The target is Blc, a bacterial outer membrane lipoprotein of the lipocalin family. The site spans a stretch of its β-strands and the neighboring loops, where exposed aromatic and aliphatic side chains lie beside several acidic ones.

Target sequence: MKIYWFLLVFCFYGCTISLDGPEQPVKYVDLEKFMGKWYVIAFTPTFVDEGAENGIETYRLGEDGNIEIEYTFSIDGEFESHLQTGIVQPEPSNAKWRLKYNWLLSFDYYLIVEIDPEYEYTVIGVPDRSYVWVMSREKKMDEKLLVEILTRLKERGYDMEKIERMKFST

The starting design is a 72-residue minibinder that meets this site with two helices: PPPLTPAERAAIEARMFALSEEQQSALDQLEDVSKNDGGSPAGKARAAQLRRELRLAGEAFRDLEDRLKAYQ

In silico complex, binder last:
Amino acid sequence: MKIYWFLLVFCFYGCTISLDGPEQPVKYVDLEKFMGKWYVIAFTPTFVDEGAENGIETYRLGEDGNIEIEYTFSIDGEFESHLQTGIVQPEPSNAKWRLKYNWLLSFDYYLIVEIDPEYEYTVIGVPDRSYVWVMSREKKMDEKLLVEILTRLKERGYDMEKIERMKFST
Amino acid sequence: PPPLTPAERAAIEARMFALSEEQQSALDQLEDVSKNDGGSPAGKARAAQLRRELRLAGEAFRDLEDRLKAYQ
């Protein structure tokens, strides 16, 4: 009977993260082509994935139109898995998602800021440019291409000192 | 499968809420460890424990969410 009051409490507690900033998503993403496995090539660590190796993001379209997200990695040889839901925002790009763990905890907007025309690589950012993920369909990315992507990120205003390259086990 | 009774649905939702609180608590503690003790062996061990708790709570939440969705 107190559901409405509690939903207001959720908003206060779950909305502590800024949703504003200068970053802009690409104009259009084909969500079906975007689904599947993405290897993290370079990223800004959070307090959750500091020291991560073997980072993989896997996306699936759910029946409700939401994106089911699994982010897996290992830290010191221990397997990690984090499940999230991406709620595609009501605008024509498909490139802006609100991330949720559960009923109480939401994160920043997830912005697809670069997408390869062949869907071989992508760059994911957040509105204030505090975090970025460079991802590829393959565990390795051509070094010249990666340097070009990182150069564009520097020009956009990302803090290059915070970006780390992902290590993959052989 | 038979539909969930109101009492069964309420019990599932109460558990999902408790799991959400567990995830929030684990994330808050993990942030604190990262800021204050992240480099030490004790800090790394605690961070690993908190990440396991976060993962297990997240998996349990998703399983219950799927049960609610299967109610048709």
């Amino acid at each position: 009977m107190k559901i409405y009051w509690f939903l207001l409490v959720f908003c206060f507690y779950g909305c502590t993260i800024s949703l504003d900033g200068p970053e802009q998503p690409v104009k259009y993403v084909d969500l079906e082509k975007f689904m599947g496995k993405w290897y993290v090539i370079a990223f800004t660590p959070t307090f959750v994935d500091e020291g991560a190796e073997n980072g993989i993001e896997t996306y699936r379209l759910g029946e409700d139109g939401n994106i089911e997200i699994e982010y897996t990695f290992s830290i010191d040889g221990e397997f990690e898995s984090h499940l999230q839901t991406g709620i595609v925002q009501p605008e024509p790009s498909n490139a802006k998602w609100r991330l949720k763990y559960n009923w109480l905890l939401s994160f920043d907007y997830y912005l697809i800021v670069e997408i390869d025309p062949e869907y071989e690589y992508t760059v994911i950012g957040v509105p204030d440019r505090s975090y970025v993920w460079v991802m590829s369909r393959e565990k390795k990315m051509d070094e010249k291409l990666l340097v070009e992507i990182l150069t564009r990120l520097k020009e956009r205003g990302y803090d290059m000192e915070k970006i780390e390259r992902m290590k993959f086990s052989t | 499968p038979p539909p969930l009774t109101p009492a069964e649905r309420a019990a599932i939702e109460a558990r999902m809420f408790a799991l959400s609180e567990e995830q929030q608590s684990a994330l808050d503690q993990l942030e604190d460890v990262s800021k204050n003790d992240g480099g030490s062996p004790a800090g790394k061990a605690r961070a690993a424990q908190l990440r396991r708790e976060l993962r297990l709570a997240g998996e349990a939440f998703r399983d219950l969410e799927d049960r609610l969705k299967a109610y048709q």

Every structure and binding effect described here is computed rather than measured. Each variant edits the binder and is compared with the current lead, initially the starting design.

## Variant 1: positions 20 and 58

What do S20Y and G58V do? In the binder's first helix, Ser20 rests against target Asn102 and Leu104, while Gly58 in the second grazes target Leu83.

Result: The variant ranks far worse, with no reliable binding pose. Both edits add bulk, so crowding at either position is plausible.

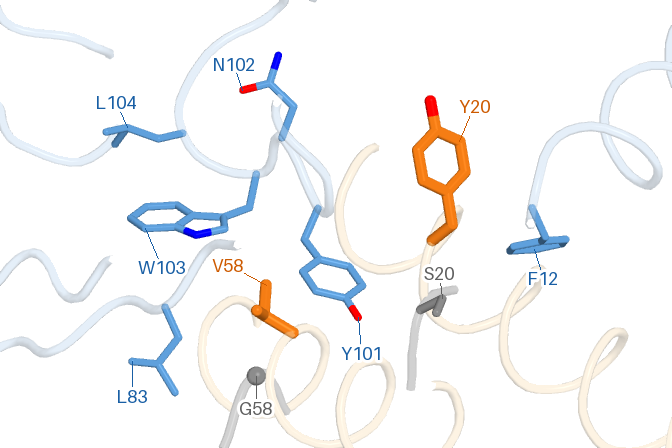
S20Y and G58V near target Leu83, Asn102 and Leu104, with old side chains gray, new ones orange and target residues blue. Dashes in these pictures mark polar contacts in a single prediction; the text follows the consensus of the predictions, so the two can differ.

## Variant 2: positions 27, 48 and 52

How do L27E, A48L and R52K fare? Leu27 lies against target Tyr101 and Leu105. Ala48 brushes target Glu78, with which Arg52 forms a salt bridge.

Result: The edits are computed to be strongly unfavorable, leaving the pose uncertain. A charge on a hydrophobic patch is one suspect among the three.

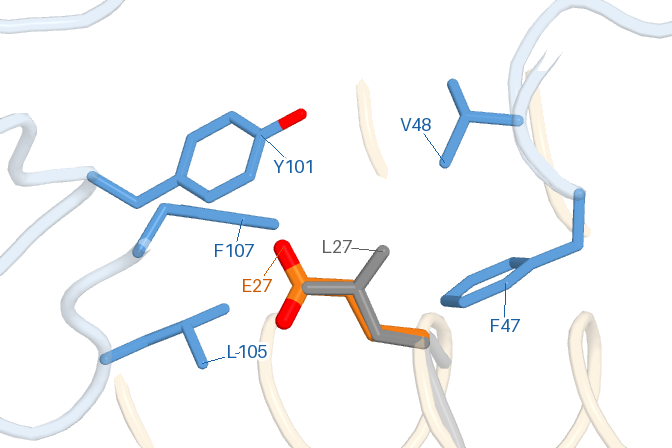
L27E overlaid on the earlier pose, with target Phe47, Tyr101 and Leu105.

## Variant 3: positions 31, 54 and 69

What follows from E31D, L54Y and K69E? Glu31 touches target Phe47, Leu54 meets target His82, and Lys69 pairs with target Asp64.

Result: Affinity is expected to fall sharply, and no dependable complex emerges. K69E would turn attraction into repulsion, though the other edits may also contribute.

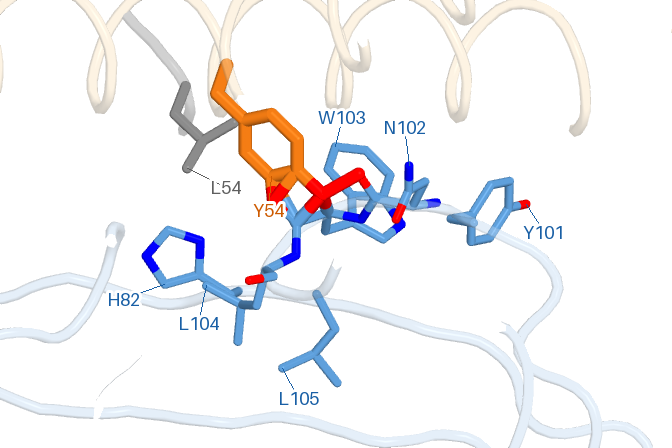
L54Y with target His82, Tyr101 and Trp103.

## Variant 4: positions 55 and 59

How does the second helix respond to R55G and E59P? Arg55 leans on target Ser81, and Glu59 only skims target Leu83.

Result: This pair ranks much worse, and its placement is unresolved. Glycine and proline both tend to destabilize helices, which could explain the loss.

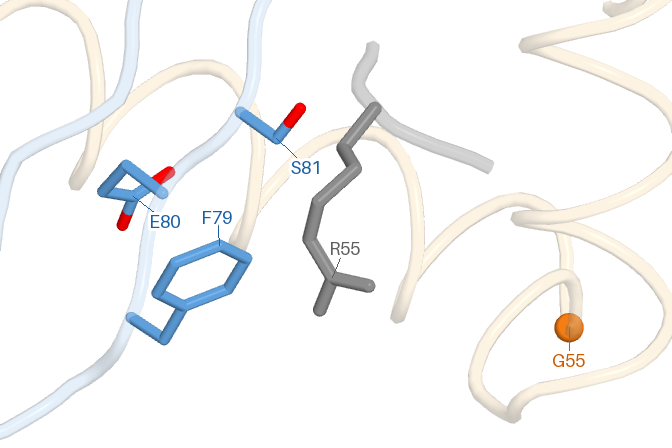
R55G overlaid on the earlier pose, with target Phe79, Glu80 and Ser81.

## Variant 5: positions 13, 20 and 55

What happens with E13A, S20Q and R55K? Glu13 contacts target Trp103, Ser20 sits against target Asn102 and Leu104, and Arg55 meets target Ser81.

Result: A large drop in affinity is predicted, with no trustworthy pose. Glutamine may be too long for position 20, but the edits cannot be separated.

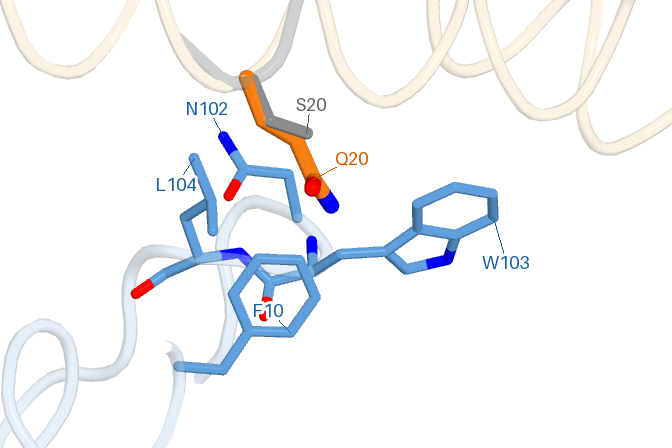
S20Q overlaid on the earlier pose, with target Asn102, Trp103 and Leu104.

## Variant 6: positions 30 and 44

What is the effect of L30F and K44R? Leu30 nestles against target Phe47 and Val48, while Lys44 hardly reaches target Asp76.

Result: The variant ranks far below the current lead and lacks a convincing pose. K44R preserves charge, so a poorly fitting ring at position 30 seems the likelier cause.

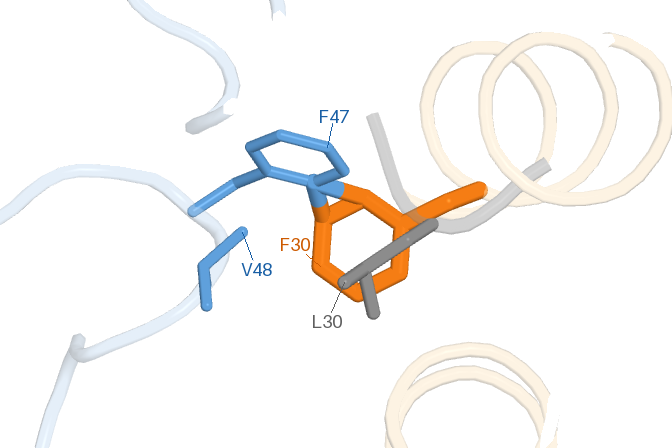
L30F with target Phe47 and Val48.

## Variant 7: positions 44 and 62

How do K44L and R62F perform? Lys44 is at the edge of contact with target Asp76. Arg62 lies on target Leu83 and hydrogen-bonds to the backbone of target Gln84.

Result: The combination is computed to be unfavorable, and the pose is unclear. It removes two positive charges facing an acidic surface, but neither edit can be singled out.

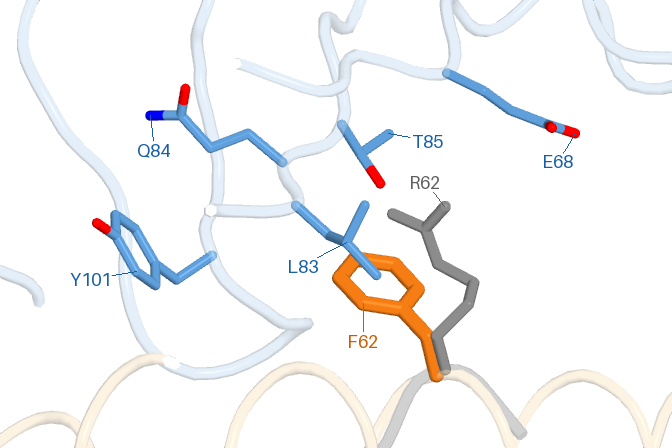
R62F with target Leu83, Gln84 and Tyr101.

## Variant 8: position 51

What does R51W do alone? Arg51 lies along target Ile75 and Glu80, forming a salt bridge with the latter.

Result: The edit is expected to reduce affinity greatly, and no firm pose remains. Tryptophan cannot supply the charge pairing, and its rigid ring may fit poorly where a flexible chain lay.

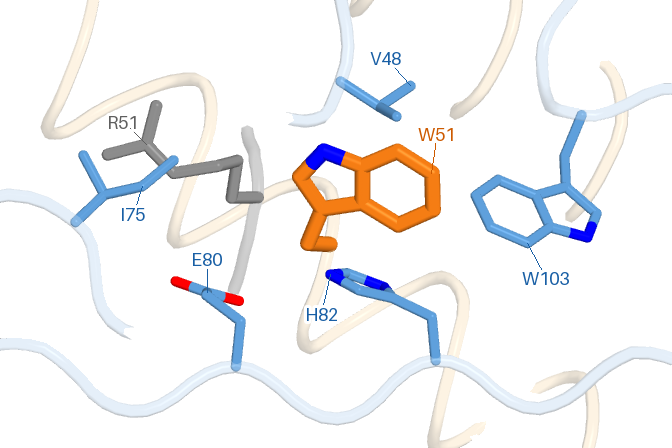
R51W with target Ile75, Glu80 and His82.

## Variant 9: position 31

What about E31P? Glu31, in the first helix, rests on target Phe47.

Result: It ranks worse. Proline still touches target Phe47, but the binder's neighboring Leu30 loses that contact, suggesting a local distortion of the helix.

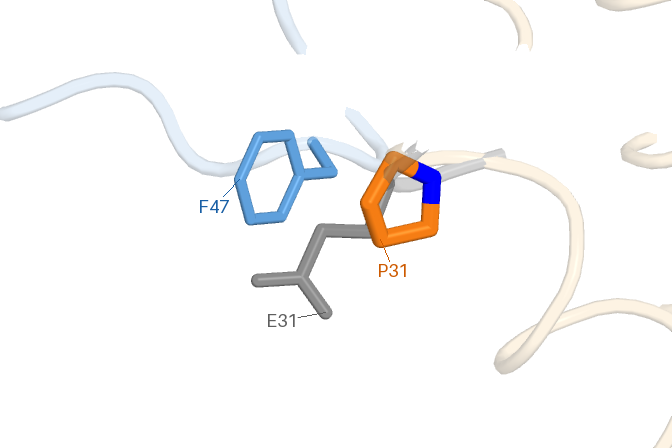
E31P with target Phe47.

## Variant 10: position 59

What does E59H change? Glu59, in the second helix, makes only glancing contact with target Leu83.

Result: The edit is expected to enhance affinity substantially, and this variant becomes the current lead. His59 hydrogen-bonds to target Ser81, including its backbone, and settles against target Leu83. Nearby, binder Arg55 gains a salt bridge to target Glu80, and binder Leu54 reaches target Val48. Histidine probably suits this spot because one ring offers both polar atoms and a flat packing face. Removing a negative charge near the target's acids may also help.

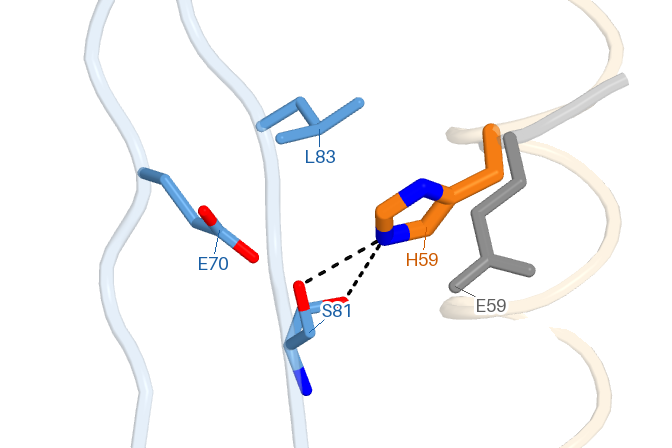
E59H with target Glu70, Ser81 and Leu83.

## Variant 11: positions 20, 35 and 62

How do S20H, K35W and R62I compare? Ser20 touches target Asn102 and Leu104 and now hydrogen-bonds to the backbone of target Trp103. Lys35 has no lasting contact, while Arg62 engages target Leu83 and Gln84.

Result: The set is computed to be highly unfavorable, without a credible pose. This is another larger residue at position 20, again with other edits clouding the cause.

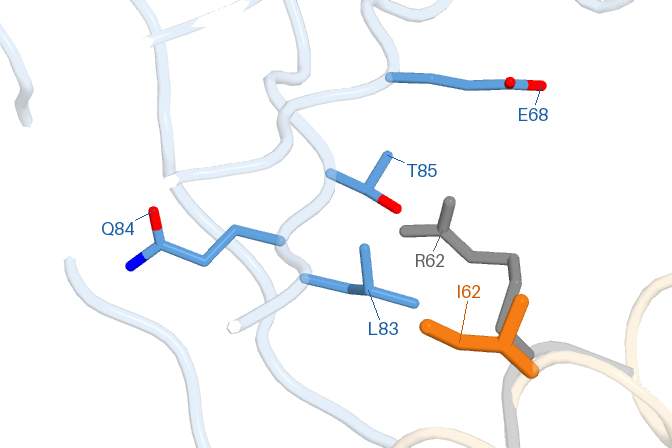
R62I overlaid on the earlier pose, with target Leu83, Gln84 and Thr85.

## Variant 12: positions 51, 52 and 61

What comes of R51L, R52Q and F61H? Arg51 and Arg52 form salt bridges with target Glu80 and Glu78, respectively, and Phe61 lies against target Asn102 and Trp103.

Result: The ranking is far worse, and the binder finds no clear placement. Losing both charge pairs is a plausible reason, and the more polar ring at position 61 may add to it.

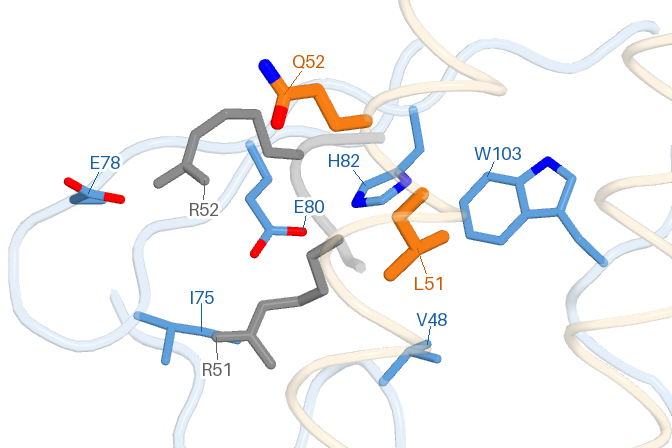
R51L and R52Q with target Ile75, Glu78 and Glu80.

## Variant 13: positions 31, 34 and 62

What do E31R, S34H and R62F do together? Glu31 and Ser34 touch target Phe47, and Ser34 hydrogen-bonds to target Glu50. Arg62 contacts target Leu83 and the backbone of target Gln84.

Result: The variant ranks better, and all three edits pass into the current lead. Arg31 stays on target Phe47, while His34 keeps serine's contacts and adds packing against target Glu50. Phe62 trades a hydrogen bond for a broader fit across target Leu83, Gln84 and Tyr101, although binder Leu54 loses target Val48.

The added packing may explain the gain, but no edit is isolated. R62F also appears in the lower-ranked variant 7, so its value may depend on the edits around it.

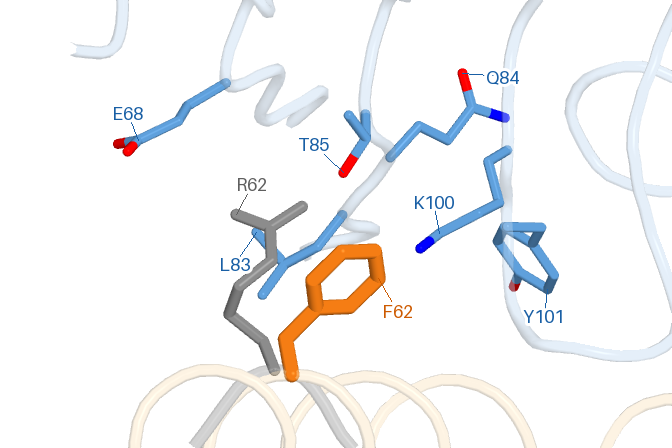
R62F with target Leu83, Gln84 and Tyr101.

## Variant 14: positions 31 and 59

How do R31L and H59I fare? Arg31 lies on target Phe47, and His59 hydrogen-bonds to target Ser81 while touching target Leu83.

Result: A steep loss of affinity is expected. Leu31 keeps its contact, but Ile59 cannot form the hydrogen bonds and scarcely reaches target Leu83. Binder Arg55 also loses its salt bridge to target Glu80. This reverses much of what E59H brought, making position 59 the likelier cause.

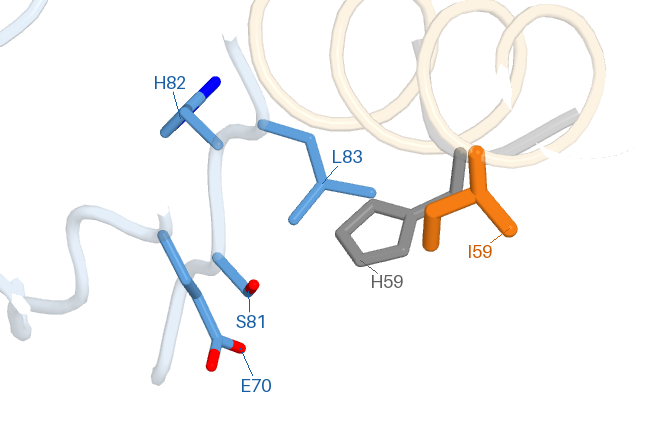
H59I with target Ser81, His82 and Leu83.

## Variant 15: positions 24 and 38

What is the effect of Q24I and G38P? Gln24 touches target Leu105, while Gly38 sits in a binder loop with no persistent target contact.

Result: The pair is computed to be favorable and joins the current lead. Ile24 meets target Leu104 instead, a natural hydrophobic match. Pro38 stays clear of the target but might stiffen the loop, so either edit could be responsible.

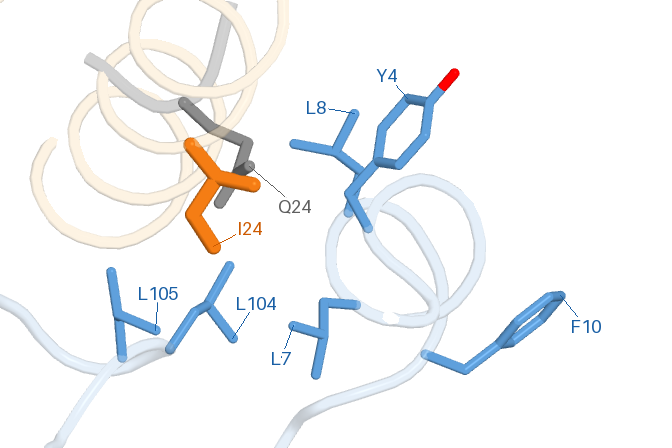
Q24I with target Leu104 and Leu105.

## Variant 16: positions 20, 28 and 31

What happens with S20A, D28S and R31E? Ser20 contacts target Asn102, Leu104 and the backbone of target Trp103. Asp28 grazes target Trp5, and Arg31 rests on target Phe47.

Result: This variant ranks worse. Ala20 keeps the packing but loses the backbone hydrogen bond, Ser28 makes no stable contact, and Glu31 still touches target Phe47. Binder Gln23 and His34 also lose packing against target Asn102 and Glu50, respectively. The missing hydroxyl and the restored negative charge could both matter.

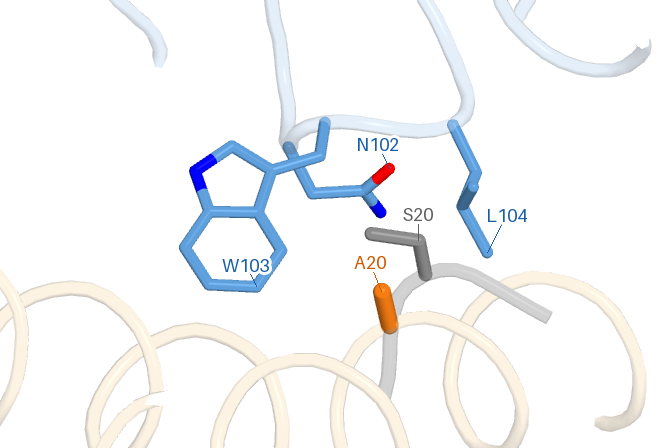
S20A with target Asn102, Trp103 and Leu104.

## What this target wants

The best design overall is variant 15, carrying Q24I, E31R, S34H, G38P, E59H and R62F. It ranks far better than the start, and its interface is modelled with confidence.

Final sequence: PPPLTPAERAAIEARMFALSEEQISALDQLRDVHKNDPGSPAGKARAAQLRRELRLAGHAFFDLEDRLKAYQ

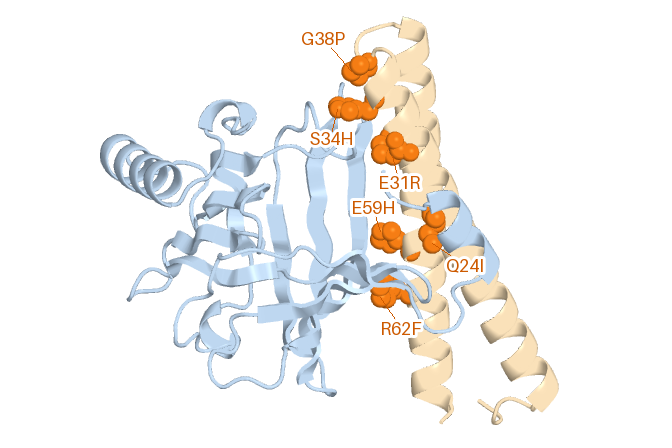
The final complex, with the target pale blue, the binder pale orange and side chains that differ from the start as orange spheres.

Along the target's strands, the predictions favor histidine at binder position 59, bonding to target Ser81, and arginine at 51, pairing with target Glu80. These have the firmest support, from single edits. Binder Arg55 reinforces the same charge pairing.

The modelled interface also relies on hydrophobic packing: binder Met16, Phe17, Ile24 and Phe61 around target Trp103 and Leu104, Leu27 and Leu30 on target Phe47, and Phe62 across target Leu83 and Tyr101. Grouped edits suggest keeping a small hydrogen-bonding serine at binder position 20 and histidine at 34, facing target Glu50.

The predictions argue against proline within the contact helices, uncharged replacements for Arg51 and a purely aliphatic side chain at 59. More tentatively, they discourage extra bulk at positions 20 and 30 and a negative charge at 27.